Side-chain replacements in an antibody Fv directed at an antibiotic biosynthesis monooxygenase

The target is a bacterial antibiotic biosynthesis monooxygenase, or possibly one domain of it. Its site is built mostly from helices and loops, with a short stretch of strand, and mixes hydrophobic and charged side chains.

Target sequence: MLKRIWRGWTTPANADAYEELLRSTIFPGIKDRAIPGFVAIELLRRPLDTEVEFVTMMTFTDDNAVINFAGPSKEAVVPPAARKLLSRYETHAAQYELRIG

Starting Fv, heavy chain (HC) and light chain (LC): VH: EVQLVQSGAEVKKPGASVKVSCKASGYTFTDLSMHWVRQAPGQGLEWIGGIKPSYGTAKYRQKFQGRVTMTADTSTSTVYMELSSLRSEDTAVYYCAREGYDDETDSIYDGLDVWGQGTLVTVSS VL: DVQVTQSPSSLSASVGDRVTITCRSSQSFGYFDPSEYMSWYLHKPGKAPQLLIYEGSKRASGVPDRFSGSGSGTDFTLTISSLQPEDFATYYCMQDLYGRATFGQGTKVEIK

The predicted pose of the binder on its target:
């Protein structure tokens, strides 16, 4: 199995709106597509001194499943609605092989 | 008034490098990405790359990867593009262009809304 | 890299004509709508390009309403409802996906 990890940060004022956008729109949209090899999507949140960090963690069965989700480039596309709320975000997601768990 | 002012025209020999500057004014320099686009004689527009000044992070079109470096100097609000190993086909007008921003809605958008005046780079023996 | 194919490469039109230019993106999958990442530009010799349409259909500030953008999936269209003398230029679409942009090949709109 593979984990795909992507980080974004908001101001404290935008944090709840960003989480709600993911909860109500983006994550349901991903789940509803029934993408072959997609297993799970999770959101982690951590307040920092001046911003709030979000981690989007996705689980896929294999590399082809990541391609089924993100296309051949495997890169995340950040929708304008999310980009409007994010102060900054990683330009590239990290991909890990799941060894234990 | 938002302005992007580029450095002047350059004449270079094959194999040399060129560094073009783009000085921004009239907005918060670190908030918006800066892009570089060129047009060779008789050709279309070609995107070269972009940089977000707050992170110093750049992305380049694959064809330029390894020959181009983009940097930002936040103290002078200036972006630089350096293109190395120049060839005659690199002769072009080079533009800097800013990521779209709507000040009435305080939001960024996809698109290049403000452009520099262009810098002619001529590569000849 | 994403490929963006623009058509036609050139066209001849008269003042008052309705003009349609199309772009097609090679990127058609994933969870996003590619049309939201398309923009359109006007370019005249000796001048910097000018943004006309962004996010597929939104008109940039100061752009006349005769310019409109539309699209779905991988197909995108710029329409000029009634061509004016100042509209004879070369038009480009651009798609910015993954923080990397690709221009179409351009469409030269000529008087005739």

All structures and binding effects described here are computed, not measured. Numbering is sequential along each chain and follows no antibody scheme. Binder residues are marked HC or LC, and unmarked residues belong to the target.

In the starting model, LC Phe32, LC Tyr37, LC Leu97 and LC Tyr98 gather around Val77 in a target loop. LC Tyr31 rests against Ile30 and Phe69. HC Glu99 and HC Asp110 form salt bridges with Arg83, and LC Arg100 forms one with Glu75.

Against the target, the variant changing LC phenylalanine 32 to aspartate is predicted to perform worse than the starting design. The original ring in CDR-L1 lies against Val77, whereas the variant cannot be placed reliably on the target. A carboxylate is probably a poor neighbour for this hydrophobic side chain.

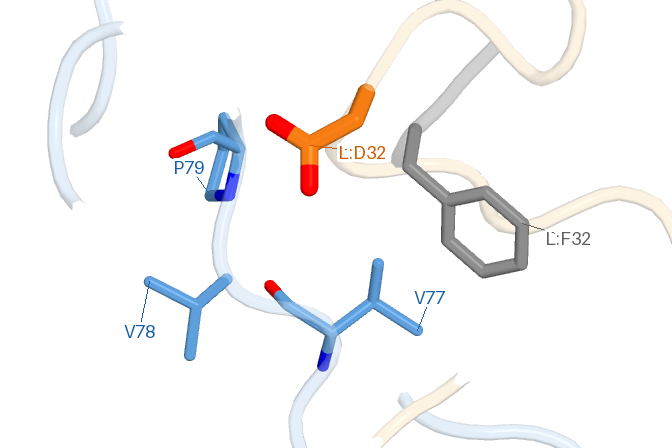
LC phenylalanine 32 to aspartate near Val77, Val78 and Pro79, with the old side chain in gray, the new one in orange and target residues in blue. These views use one predicted model apiece and draw its polar contacts as dashes; the text follows the consensus of the predictions, so the two can differ.

As for LC phenylalanine 32 to leucine, the binder ends up with weaker predicted binding, and the starting design remains the current lead. Again no dependable binding mode emerges. Leucine is still hydrophobic, so the size or flatness of the ring may matter beside Val77.

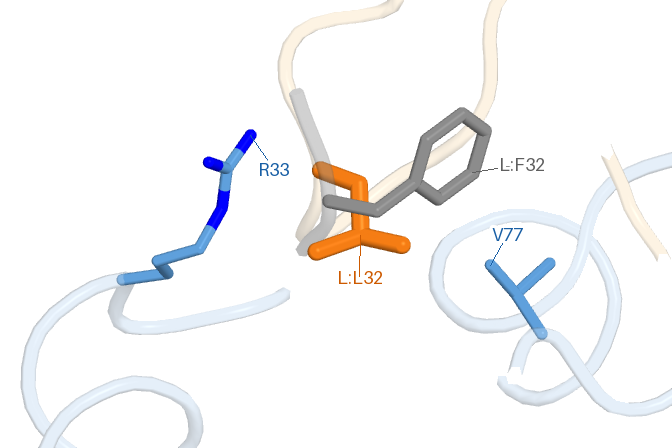
LC phenylalanine 32 to leucine, with Arg33 and Val77.

If the binder is given both HC lysine 52 to arginine and HC threonine 57 to glutamate, it is expected to bind the target better. Neither original CDR-H2 residue makes a persistent contact. HC Arg52 now hydrogen bonds to the backbone of Arg83 and Leu86, HC Glu57 only grazes Tyr89, and LC Phe29 loses its packing against Gly71. The guanidinium group, with its several donors, is a plausible source of the gain, but neither replacement is tested alone. Both are carried forward in the current lead.

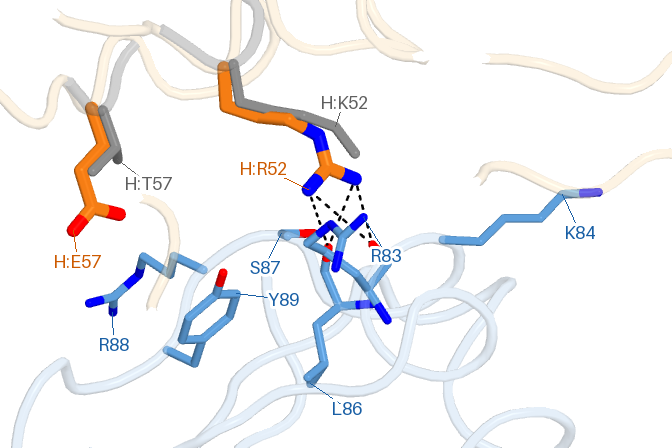
HC lysine 52 to arginine and HC threonine 57 to glutamate, with Arg83, Leu86 and Tyr89 among the residues drawn.

Following the replacement of LC leucine 97 to glutamine, the binder is predicted to bind far more weakly than the current lead. This CDR-L3 leucine sits against Val77, and the variant has no well-defined placement. A polar amide presumably disrupts the hydrophobic cluster there.

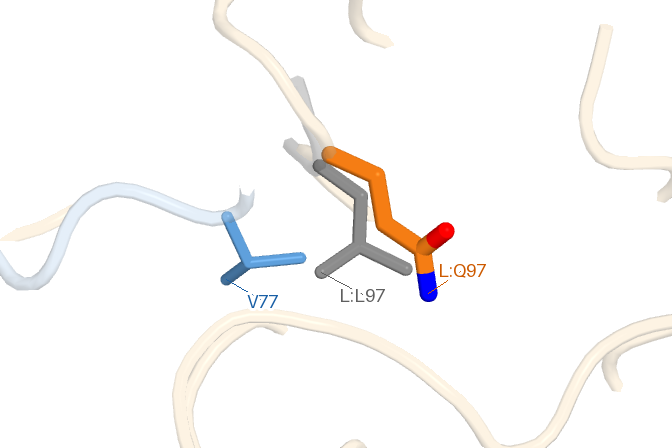
LC leucine 97 to glutamine, beside Val77.

Carrying LC tyrosine 98 to asparagine, the Fv is computed to be a weaker binder than the current lead. The tyrosine, also in CDR-L3, lies along Glu75, Ala76 and Val77. Asparagine may be too small to cover this stretch, although the modelled complex is too uncertain to show its contacts.

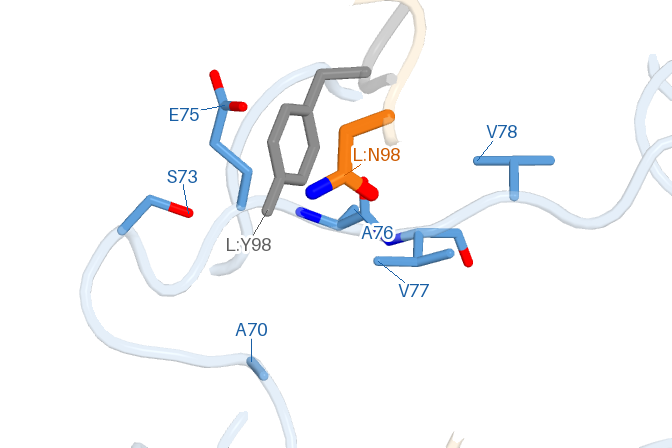
LC tyrosine 98 to asparagine, with Glu75, Ala76, Val77 and their neighbours.

In predicted binding, the HC aspartate 110 to tryptophan variant is severely impaired. The replacement removes a CDR-H3 salt bridge with Arg83, and no reliable complex results. Lost charge and added bulk could both contribute.

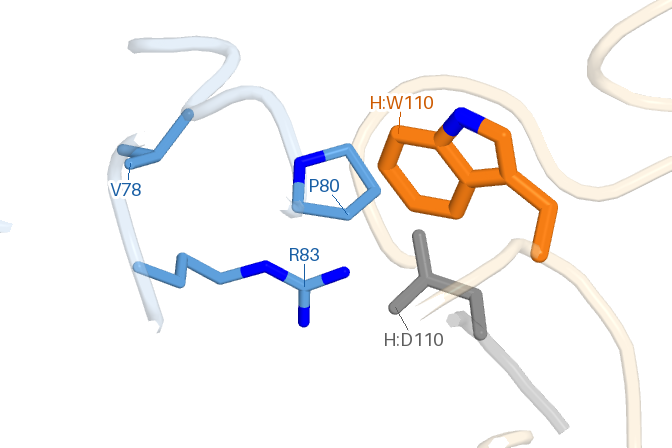
HC aspartate 110 to tryptophan, with Val78, Pro80 and Arg83.

Against the target, the LC alanine 101 to proline variant is predicted to perform far better, and it becomes the current lead. Neither residue at this CDR-L3 position holds a lasting contact with the target. The gains appear in CDR-L1, where LC Tyr31 adds packing against Gly29 and a hydrogen bond to the Ile30 backbone, and LC Phe32 reaches Phe69. Proline restricts the backbone and may help position the neighbouring loops, though the contacts do not establish this.

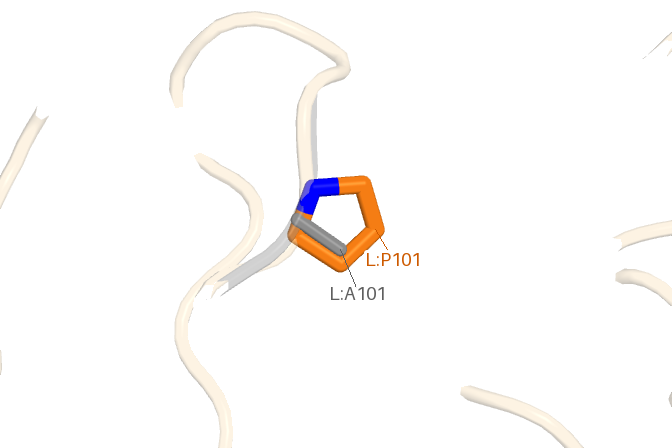
LC alanine 101 to proline, with no target residue near enough to be drawn.

As for LC tyrosine 98 to asparagine, now made in the proline-bearing lead, the binder ends up with much weaker predicted binding. Here the tyrosine hydrogen bonds to Ser73 and lies against Glu75 and Val77, while asparagine bonds to the Ala76 backbone and contacts Val78. HC Asp110 gains contact with Pro80, but HC Ile108 loses its packing against Arg83, and LC Tyr31 loses its Ile30 hydrogen bond and Ile35 contact. The new interactions apparently cannot make up for these losses.

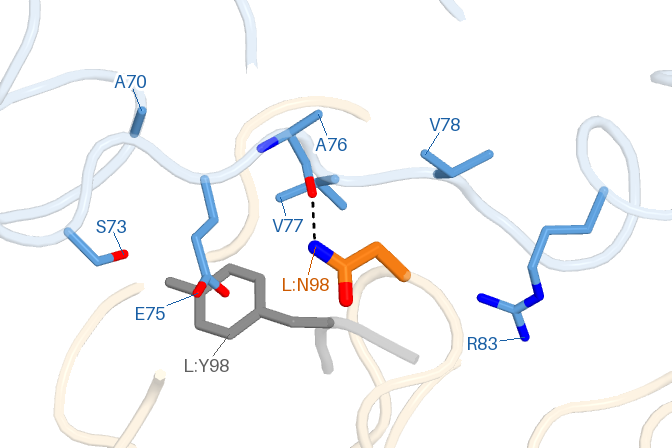
LC tyrosine 98 to asparagine, with Ser73, Glu75, Ala76, Val77 and Val78.

If the binder is given LC glycine 30 to histidine, it is expected to bind far worse. The CDR-L1 glycine only brushes Ile67, Asn68, Phe69 and Gly71. Histidine presses against Asn68 and bonds to Arg33 through its own backbone, and LC Tyr98 gains a hydrogen bond to the Ala70 backbone. However, LC Tyr31 loses its Ile30 hydrogen bond and its packing against Gly29 and Arg33. Glycine may supply the room or flexibility that lets this neighbour settle.

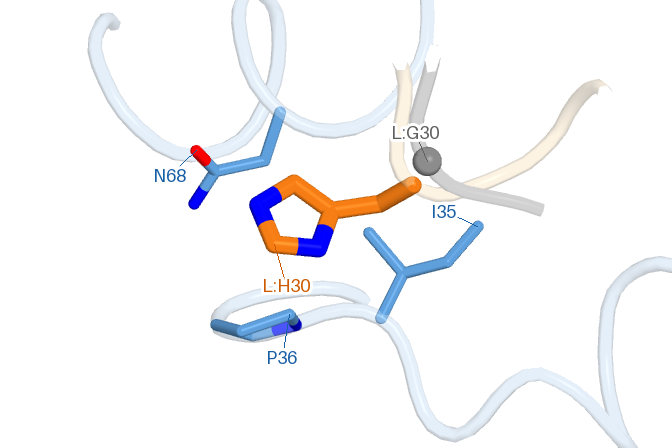
LC glycine 30 to histidine, with Ile35, Pro36 and Asn68.

Following HC tyrosine 55 to histidine together with LC leucine 97 to tryptophan, modelled binding is far weaker. In the current lead, HC Tyr55 of CDR-H2 makes only glancing contact with Ser87, while LC Leu97 adjoins Val77. The variant cannot be positioned with confidence. Tryptophan may crowd the valine, but the two effects cannot be separated.

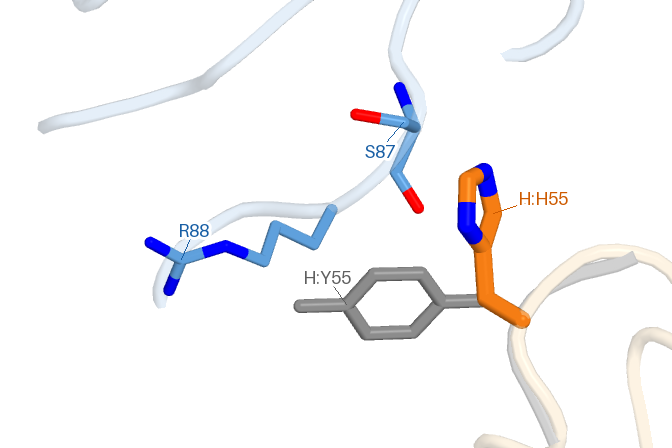
HC tyrosine 55 to histidine, with Ser87 and Arg88.

Carrying HC arginine 52 to tryptophan and HC aspartate 110 to phenylalanine, the Fv is predicted to be a much weaker binder than the current lead. Arg83 loses a hydrogen bond to its backbone and a salt bridge. Instead, HC Trp52 lies against Arg88 and Tyr89, and HC Phe110 against Val78, Pro80 and Arg83. The Fv shifts, so that HC Glu57 bonds to Thr91 and HC Lys59 pairs with Glu75, while HC Ile108 leaves Pro80 and Lys84 and LC Tyr31 loses its Ile30 hydrogen bond. Aromatic packing seems a poor substitute for polar recognition of Arg83.

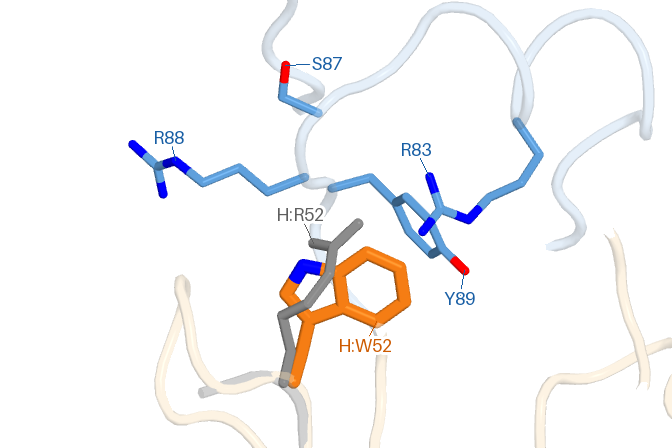
HC arginine 52 to tryptophan, with Arg83, Ser87, Arg88 and Tyr89.

In predicted binding, the HC tyrosine 109 to phenylalanine variant is improved, and it becomes the current lead. Either ring at this CDR-H3 position just skims Pro80 and Arg83, so direct contacts do not explain the gain. LC Phe32 does add packing against Pro79, suggesting that removal of the hydroxyl lets nearby loops adjust.

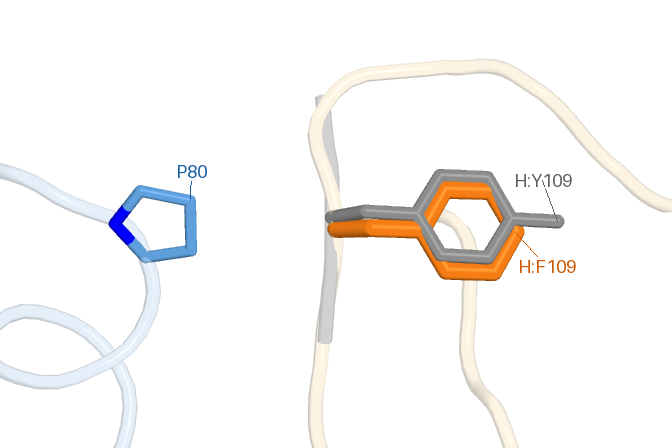
HC tyrosine 109 to phenylalanine, beside Pro80.

Against the target, the LC tyrosine 37 to phenylalanine variant is predicted to perform far worse than the current lead. The CDR-L1 ring still meets Val77, but LC Tyr31 loses its hydrogen bonds to the Gly29 and Ile30 backbone and its packing against Arg33. This hydroxyl may therefore support the shape of the binder's own loop.

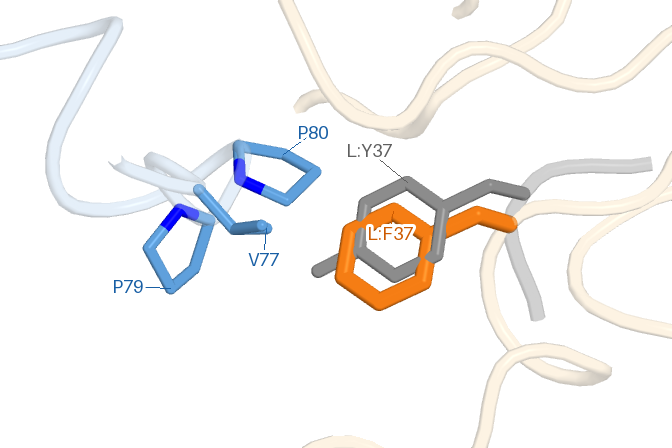
LC tyrosine 37 to phenylalanine, with Val77, Pro79 and Pro80.

As for HC glutamate 99 to arginine combined with LC tyrosine 31 to asparagine, computed binding ends up far worse. The first replacement puts a positive charge where CDR-H3 had a salt bridge with Arg83. The second removes a side chain that contacts Gly29, Ile30, Arg33, Ile35 and Phe69 and hydrogen bonds to the target backbone. No trustworthy arrangement is found, and either replacement could be responsible.

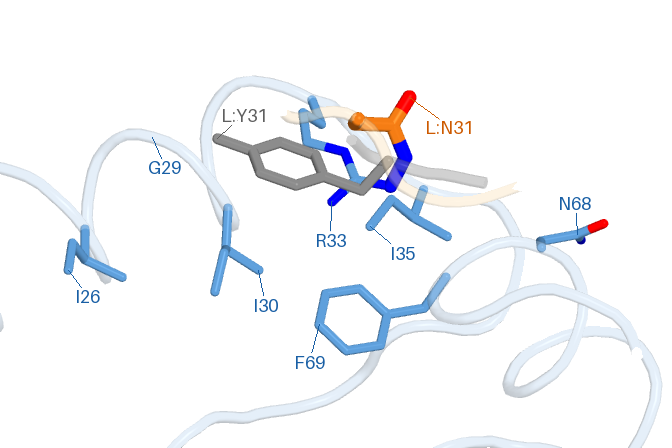
LC tyrosine 31 to asparagine, with Gly29, Ile30, Arg33, Ile35 and Phe69.

If the binder is given LC tyrosine 31 to lysine alone, it is expected to bind far worse. The same tyrosine contacts are at stake, and the binding mode is again unresolved. A flexible lysine probably cannot reproduce the packing of the ring, and it would bring positive charge near Arg33.

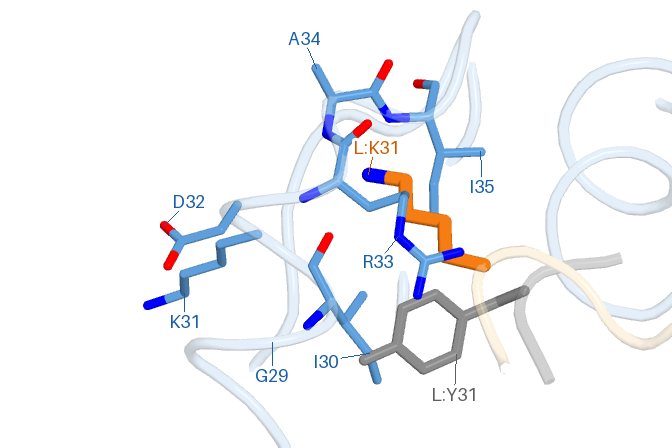
LC tyrosine 31 to lysine, with the target segment from Gly29 to Ile35.

Following LC glutamate 55 to phenylalanine and LC tyrosine 98 to proline, the binder is predicted to bind far more weakly. LC Glu55 in CDR-L2 lightly touches Pro80, whereas the phenylalanine finds no consistent partner. LC Pro98 retains the contact with Glu75 but not with Val77. LC Tyr31 also loses its hydrogen bonds to Gly29 and Ile30, and LC Phe32 leaves Pro79. The result fits the earlier cost of removing LC Tyr98, although neither replacement is isolated here.

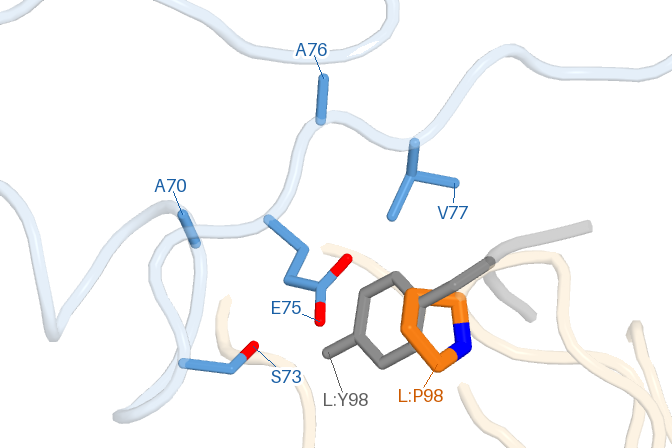
LC tyrosine 98 to proline, with Ser73, Glu75, Ala76 and Val77.

The best design overall combines HC lysine 52 to arginine, HC threonine 57 to glutamate, HC tyrosine 109 to phenylalanine and LC alanine 101 to proline. It is predicted to bind far better than the starting Fv, and its interface is modelled with confidence.

Final sequence: VH: EVQLVQSGAEVKKPGASVKVSCKASGYTFTDLSMHWVRQAPGQGLEWIGGIRPSYGEAKYRQKFQGRVTMTADTSTSTVYMELSSLRSEDTAVYYCAREGYDDETDSIFDGLDVWGQGTLVTVSS VL: DVQVTQSPSSLSASVGDRVTITCRSSQSFGYFDPSEYMSWYLHKPGKAPQLLIYEGSKRASGVPDRFSGSGSGTDFTLTISSLQPEDFATYYCMQDLYGRPTFGQGTKVEIK

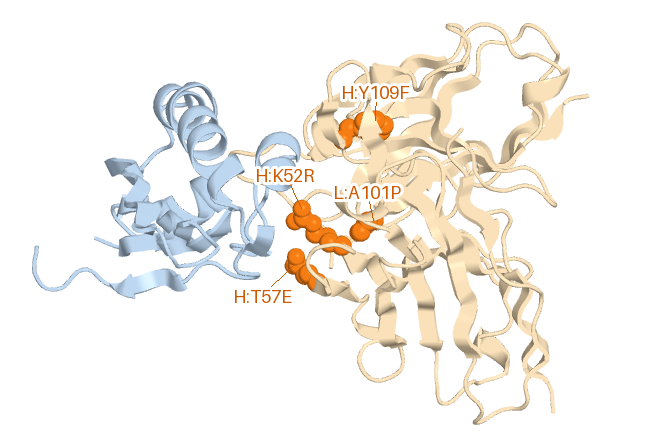
The whole final complex, with the target in pale blue, the binder in pale orange and side chains that differ from the start as orange spheres.

The predictions favor aromatic and hydrophobic light-chain residues on one part of the site. LC Tyr31 supplies both packing and hydrogen bonds around Gly29, Ile30 and Arg33, while LC Phe32, LC Tyr37, LC Leu97 and LC Tyr98 surround Val77. Around Arg83 they favor polar partners: acids at HC 99 and HC 110 for its side chain, and HC Arg52, introduced together with HC Glu57, for its backbone. Packing by HC Ile108 and salt bridges from HC Asp106 to Lys84 and LC Arg100 to Glu75 also feature in the final model, though no variant tests them.

Among positions with little direct contact, the predictions prefer proline at LC 101, glycine at LC 30 and phenylalanine at HC 109. They argue against smaller or more polar replacements around Val77, aromatic bulk at HC 110, loss of the LC Tyr37 hydroxyl, and changes that buy new contacts at the expense of LC Tyr31.